Interviewer: What is the target?

Designer: An anti-sigma regulatory factor, a Ser/Thr protein kinase from Beggiatoa, or possibly one domain of it. The site is its first strand and the helix alongside.

Interviewer: The target sequence is: MPQLCLQIQSQLENVALIGTSVKGICSLTPLSTELTDALQIAIVEWLNNVIEHSYSYSTVQWITVEITLTRQSLLLSVTDNGLGLQSCLLNEATLPVIDPNDIENLPEGGFGLAIIKQIMDEVVYYSTGYKHTLWMKKHLQPDES

The starting design, a 63-residue minibinder, is: MTLEEIKEKLKEEESKYDFKNFKFILSNLEDDDDDDDEDEVLKFYRVFYKAFKEFLNKKKKKQ

The two are predicted to dock like this:
Amino acid sequence: MPQLCLQIQSQLENVALIGTSVKGICSLTPLSTELTDALQIAIVEWLNNVIEHSYSYSTVQWITVEITLTRQSLLLSVTDNGLGLQSCLLNEATLPVIDPNDIENLPEGGFGLAIIKQIMDEVVYYSTGYKHTLWMKKHLQPDES
Amino acid sequence: MTLEEIKEKLKEEESKYDFKNFKFILSNLEDDDDDDDEDEVLKFYRVFYKAFKEFLNKKKKKQ
Repeated sequence: MPQLCLQIQSQLENVALIGTSVKGICSLTPLSTELTDALQIAIVEWLNNVIEHSYSYSTVQWITVEITLTRQSLLLSVTDNGLGLQSCLLNEATLPVIDPNDIENLPEGGFGLAIIKQIMDEVVYYSTGYKHTLWMKKHLQPDES
Repeated sequence: MTLEEIKEKLKEEESKYDFKNFKFILSNLEDDDDDDDEDEVLKFYRVFYKAFKEFLNKKKKKQ
């Protein structure tokens, strides 16, 4: 099963490589363009939150992204070695009522994770020592025979 | 393109740009299921190669 492991320094311009790679790999799946565009945006927002909140805007830290594609699943993980995300940002992962006409008050980090949880079938955030990982899995629906 | 040709082109693109700010590894993980289809692995690598080139082209053309 093919895997891509990308490591970027915590600079906002490098986040785009992750987004483009996720979108590109999704084109091999039956997922719709609308869903994969939303996933790309949400992943980029999550990476921005890591840079801002786990790394406090440091530009010399590393983020590791792993993308694995099987016939049944798309697997993504995002790992950092920073401070980790605060529990309040993680609790915003329960979907707030989002009013499209009141988007000025959207929480920065919670909004990205909320979208990820809507798109992905499994989402787990865990820490082991100083490593913090957002792990995601989307079940693909292959052609049944 | 073969798998070796894709790896060569990725190395070629790597040498053109300063990569001190990112690294990548393409691998084919073994599992107990016999679902390693070389065509699917090639498609995966080609898609990343295309995305990587598009990212590099955008980076060169940014004002």

How do they meet?

Designer: A binder strand pairs with the target's first strand through backbone hydrogen bonds, while the binder's second helix lays hydrophobic side chains against the target's strand and helix. Every structure and outcome here is computed rather than measured, with each mutation's effect inferred from a prediction of the interface.

Interviewer: Say we engineer Asn21 to Asp and Lys23 to Asn into the binder. Predicted gain, loss, or no real change in binding?

Designer: A predicted gain, and both carry forward. Asp21 keeps the backbone bond to the target's Gln9 and trades a hydrogen bond with Gln11 for one with Asn14, despite the like charge of Glu13 nearby. Asn23 preserves the backbone pairing with target Gln7, and binder Lys59 now also bonds to target Asn14. The credit can't be divided between the mutations.

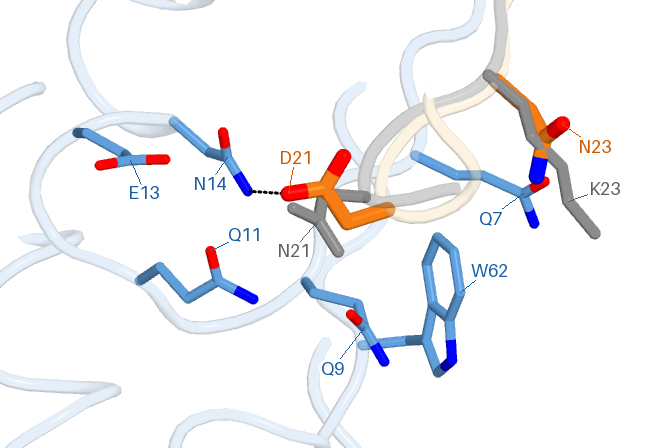
Asn21 to Asp and Lys23 to Asn near target Gln7, Gln9, Glu13 and Asn14, with old side chains gray, new ones orange and target residues blue. Dashes in these pictures mark polar contacts in a single prediction; the text counts only contacts that most of the models share.

Interviewer: What consequence do Val47 to Ile and Phe52 to Asp have for binding?

Designer: Predicted binding becomes much weaker, with no reliable placement of the binder. Val47 sat against the target's Gly24, Ile25 and Leu28, and Phe52 grazed its Leu17. A charge beside that greasy surface is plausibly costly, though either mutation could be responsible.

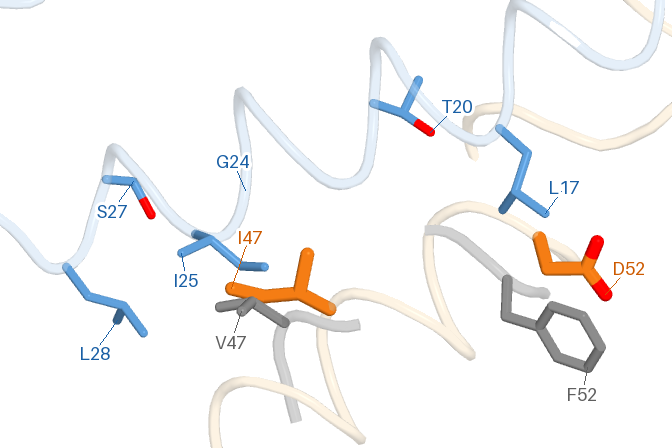
Val47 to Ile and Phe52 to Asp, laid onto the earlier pose, near target Leu17, Gly24, Ile25 and Leu28.

Interviewer: Would Ala51 to Val with Lys59 to Arg hurt how the binder sticks?

Designer: No, likely no real effect, so the pair isn't kept. Val51 rests on the target's Thr20, as alanine did. Arg59 retains the salt bridge with target Glu13 but drops the hydrogen bond to Asn14.

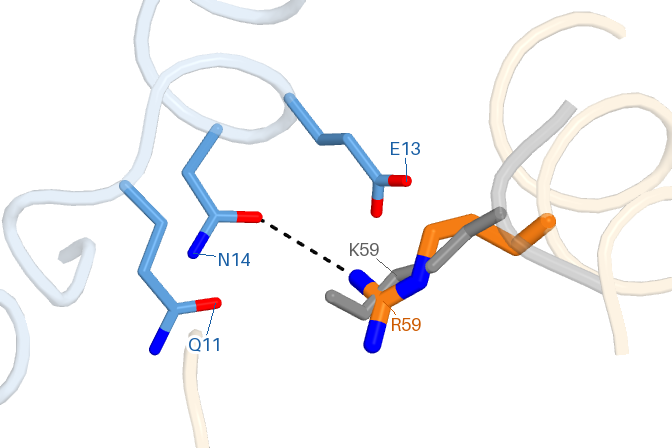
Lys59 to Arg beside target Gln11, Glu13 and Asn14.

Interviewer: Does Ala51 to Val alone bind more tightly than the best design so far?

Designer: Yes, it's predicted to, and it carries forward. In the binder's second helix, valine reaches the target's Ser21 as well as Thr20, apparently filling space that alanine left open. That suggests Arg59 cancelled the benefit in the previous trial.

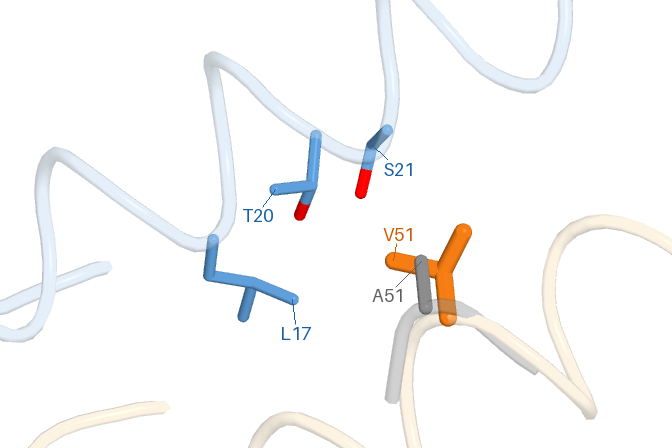
Ala51 to Val facing target Leu17, Thr20 and Ser21.

Interviewer: Say we introduce Leu26 to Asn and Asp35 to Gly. Gain, loss, or no real change?

Designer: A large predicted loss. In the binder's strand, Leu26 lay against the target's Leu4, whereas the polar asparagine only brushes Gln3. Gly35 gives up a backbone bond to target Arg71. Binder Ser27 and Leu29 also lose their backbone bonds, as though the end of the strand peels away.

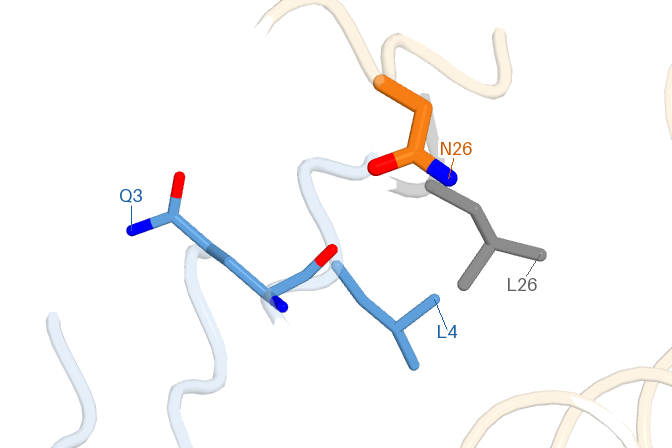
Leu26 to Asn beside target Gln3 and Leu4.

Interviewer: What does Leu26 to Asn do together with Leu29 to Ile?

Designer: Predicted binding becomes much weaker. Asn26 makes no lasting contact, and residue 29 shifts from the target's Met1 and Gln3 to Pro2, losing its backbone bond. Binder Ser27 again comes unpaired. Asn26 is common to both trials, so I infer that leucine there anchors the strand.

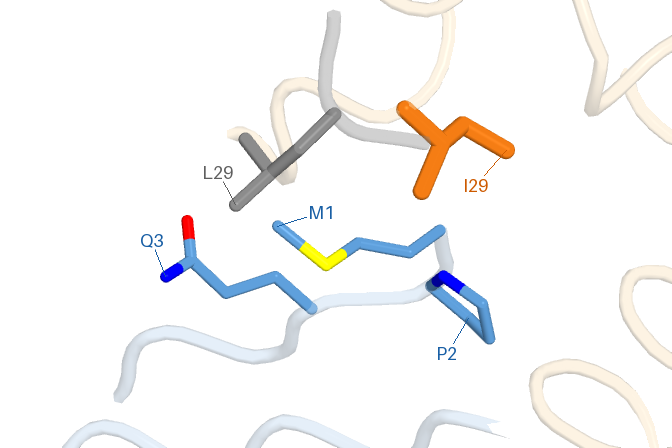
Leu29 to Ile near target Met1, Pro2 and Gln3.

Interviewer: Would Asp37 to Tyr hurt?

Designer: No, likely no real effect, and it isn't kept. Aspartate, early in the second helix, only skimmed the target's Arg71. Tyrosine lies against target Met1, Pro2 and Arg71 and hydrogen-bonds to the backbone of Leu69. Added contact at this edge evidently needn't improve the prediction.

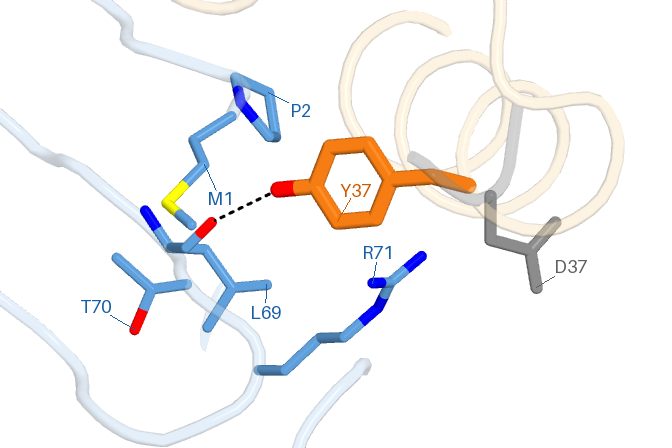
Asp37 to Tyr among target Met1, Pro2, Leu69 and Arg71.

Interviewer: With Phe22 to Ile and Asn23 to Glu, does the binder hold more tightly than the best design so far?

Designer: No, predicted binding is far weaker, and no trustworthy arrangement emerges. Phe22 covered the target's Ile8, and Asn23 paired with its Gln7. Losing the ring or adding a charge could unsettle this end of the strand, but the trial can't say which.

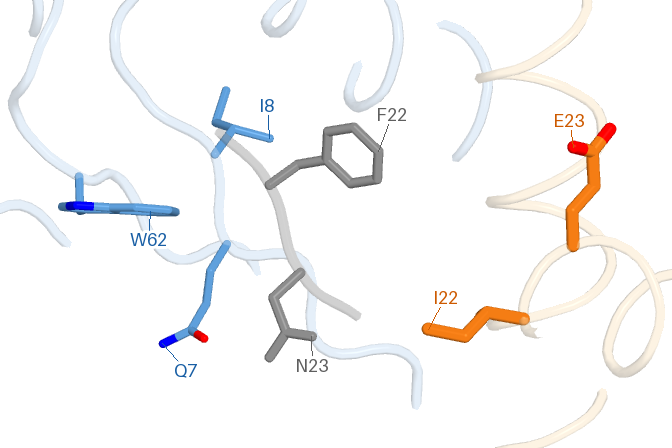
Phe22 to Ile and Asn23 to Glu, laid onto the earlier pose, near target Gln7, Ile8 and Trp62.

Interviewer: Say we make Val47 to Ile and Phe52 to Ala. Gain, loss, or no real change?

Designer: A predicted loss. Ile47 still meets the target's Gly24 and Leu28 but no longer its Ile25, so the longer side chain may fit less well. Ala52, like phenylalanine, only grazes target Leu17. This is milder than the version with Asp52, which suggests that aspartate carries a cost of its own.

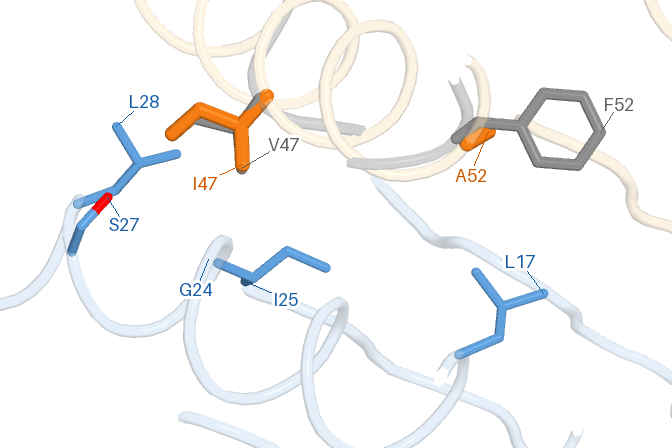
Val47 to Ile and Phe52 to Ala near target Leu17, Gly24, Ile25 and Leu28.

Interviewer: What consequence does Phe48 to Tyr have?

Designer: Predicted binding becomes much weaker, and the binder's position turns uncertain. Phe48 reaches from the helix onto the target's Leu4 and Leu6. Tyrosine adds only a hydroxyl, so that hydrophobic spot probably lacks room for it, or a hydrogen-bond partner.

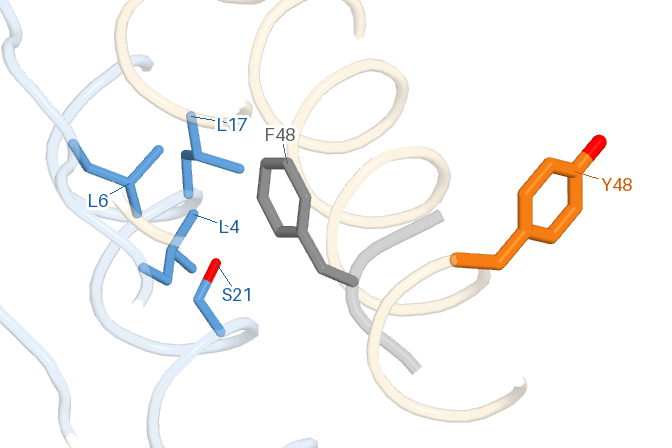
Phe48 to Tyr, laid onto the earlier pose, among target Leu4, Leu6, Leu17 and Ser21.

Interviewer: Would Leu29 to Ile with Val41 to Ala hurt?

Designer: No, it should help, actually, and this becomes the best design so far. With Leu26 in place, Ile29 keeps the backbone bond and side-chain contact with the target's Met1, though it lets go of Gln3. Ala41 touches target Pro2, as valine did. Alanine generally suits helices better, but the contacts don't explain the gain.

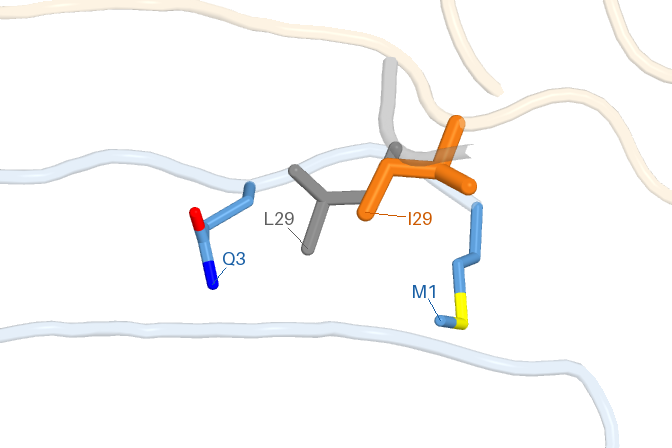
Leu29 to Ile beside target Met1 and Gln3.

Interviewer: Does a variant with Phe22 to Ile and Asp36 to Phe bind more tightly than that?

Designer: No, predicted binding is weaker. Ile22 moves from the target's Ile8 to Asn14 and Leu17, and neighboring Asp21 loses its backbone bond to target Asn14. Phe36 finds target Pro2, where aspartate had no stable partner, but the pair still comes out behind.

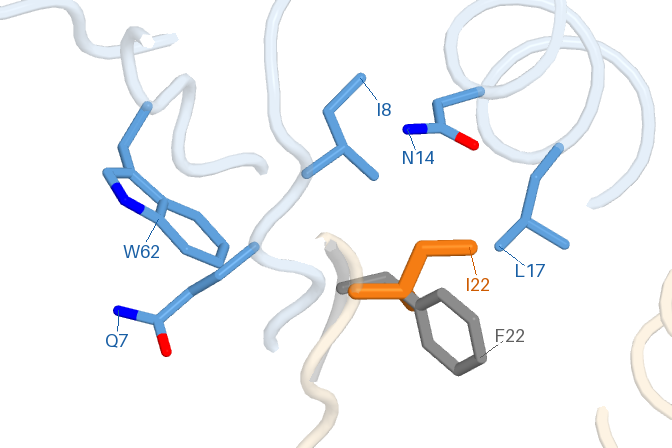
Phe22 to Ile near target Ile8, Asn14 and Leu17.

Interviewer: Say we combine Phe22 to Ile with the binder's Ile25 to Thr. Gain, loss, or no real change?

Designer: A large predicted loss. Thr25 keeps the backbone pairing with the target's Cys5. Ile22 touches target Ile8, Asn14 and Leu17, yet Asp21 again loses its backbone bond to Asn14. Every variant with Ile22 has fared worse, so the aromatic ring's shape may matter more than how many residues it touches.

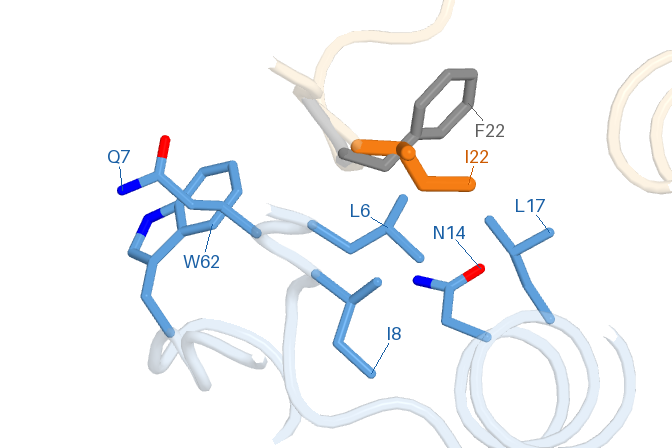
Phe22 to Ile among target Leu6, Ile8, Asn14 and Leu17.

Interviewer: What follows from Asn23 to Gly with Ile25 to Thr?

Designer: Predicted binding becomes weaker. Both positions keep their backbone bonds, to the target's Gln7 and Cys5, although binder Lys62 loses a salt bridge with target Glu13. Glycine is flexible and generally poor in strands, which might loosen the pairing.

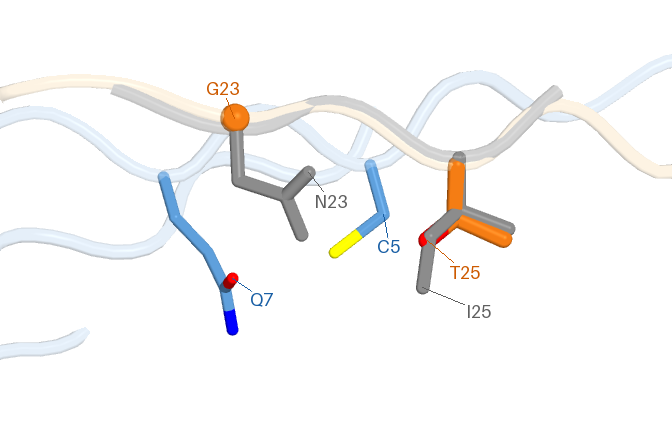
Asn23 to Gly and Ile25 to Thr opposite target Gln7 and Cys5.

Interviewer: Would Ile25 to Thr with Asp36 to Phe hurt?

Designer: No, likely no real effect, and neither is kept. Thr25 still pairs with the target's Cys5, and Phe36 spreads over target Met1, Pro2, Thr70 and Arg71. The Lys62 salt bridge disappears here too, so it seems dispensable. This points toward Ile22 and Gly23 as the main liabilities in the preceding trials.

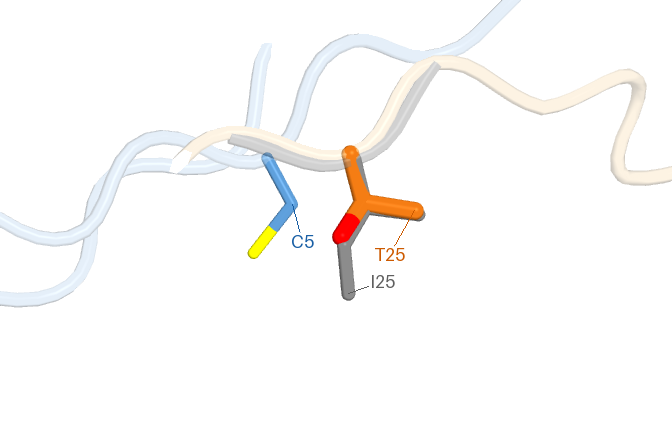
Ile25 to Thr opposite target Cys5.

Interviewer: Do Ile29 to Leu and Asp36 to Phe give tighter binding than the best design so far?

Designer: No, predicted binding is essentially unchanged, so the best design stands. Leu29 holds onto the target's Met1 and regains Gln3, while Phe36 touches Pro2. Once more, an aromatic ring at this edge brings no evident benefit.

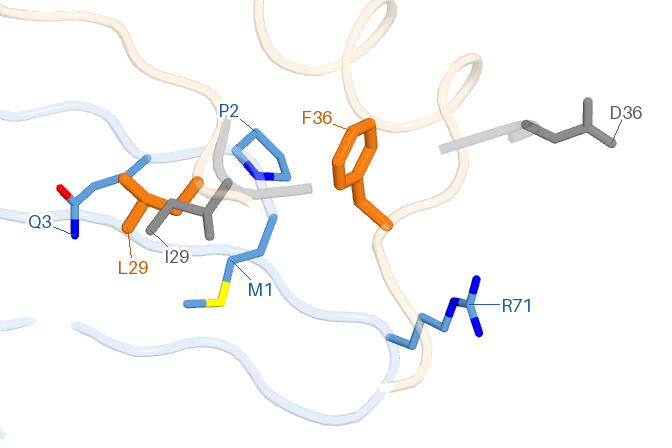
Ile29 to Leu and Asp36 to Phe near target Met1, Pro2, Gln3 and Arg71.

Interviewer: Say we engineer in Val51 to Trp. Gain, loss, or no real change?

Designer: A large predicted loss. Valine nestled against the target's Thr20 and Ser21, but tryptophan only glances off Thr20, and binder Val47 loses touch with target Ile25. The big ring probably pushes the helices apart. This space seems to suit something larger than alanine but far smaller than tryptophan.

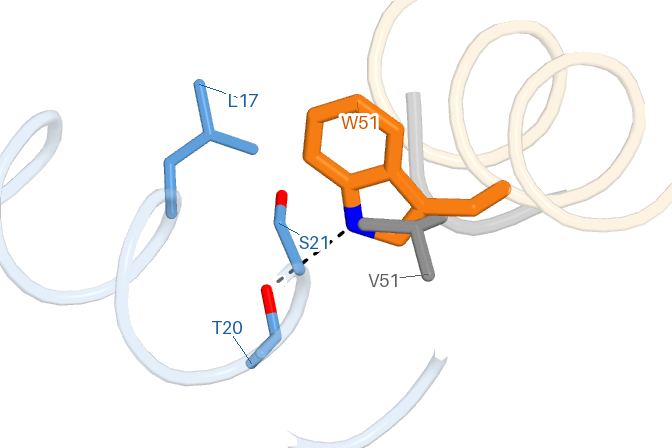
Val51 to Trp facing target Leu17, Thr20 and Ser21.

Interviewer: What consequence do the binder's Ile25 to Thr and Ile29 to Leu have?

Designer: None is predicted, and they aren't kept. The backbone bonds to the target's Cys5 and Met1 persist. Leucine and isoleucine look interchangeable at 29, hinting that Ala41 contributed to the earlier gain, though no trial isolates it.

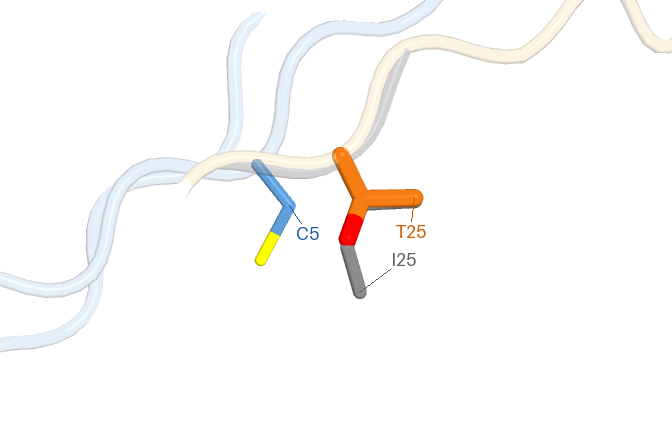
Ile25 to Thr beside target Cys5.

Interviewer: Would Ile25 to Val with Glu30 to Phe hurt?

Designer: No, likely no real effect, so these are left out too. Val25 maintains the pairing with the target's Cys5; like isoleucine and threonine, it is beta-branched and suits a strand. In the following loop, Glu30 only brushed target Met1, and phenylalanine finds no lasting partner.

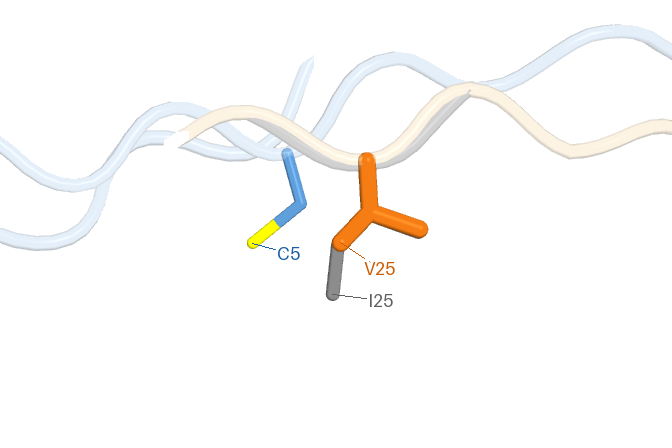
Ile25 to Val opposite target Cys5.

Interviewer: Which design comes out best overall?

Designer: The one carrying Asn21 to Asp, Lys23 to Asn, Leu29 to Ile, Val41 to Ala and Ala51 to Val. Its interface is modelled with confidence, and it's predicted to bind far better than the start.

Its sequence is: MTLEEIKEKLKEEESKYDFKDFNFILSNIEDDDDDDDEDEALKFYRVFYKVFKEFLNKKKKKQ

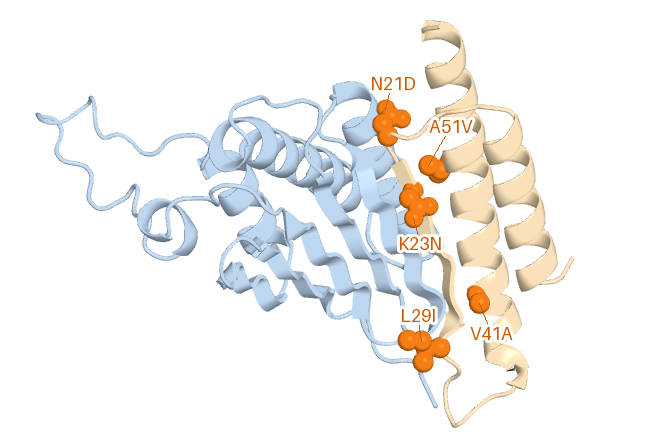
The whole final complex, with the target pale blue, the binder pale orange and side chains that differ from the start as orange spheres.

Interviewer: So what does this target want from a binder?

Designer: The predictions favor a strand paired through its backbone with the target's Met1 to Gln9, with Phe22 covering target Ile8 and Leu26 against target Leu4. Binder position 25 tolerates different beta-branched residues, and 29 takes leucine or isoleucine.

From the helix, they favor closely fitted hydrophobic side chains: Phe48 on the target's Leu4 and Leu6, valines at 47 and 51 against the target's helix, and Phe52 by its Leu17. Binder Phe44 and Phe55 extend that surface but are untested. At the polar end, Asp21 and Lys59 both hydrogen-bond to target Asn14, and the lysine pairs with Glu13.

They argue against a hydroxyl at binder position 48 or great bulk at 51 and, from paired mutations, against polar residues at 26 and 52, isoleucine at 22 and glycine at 23. Aromatic rings added around positions 30, 36 and 37 bring no predicted gain.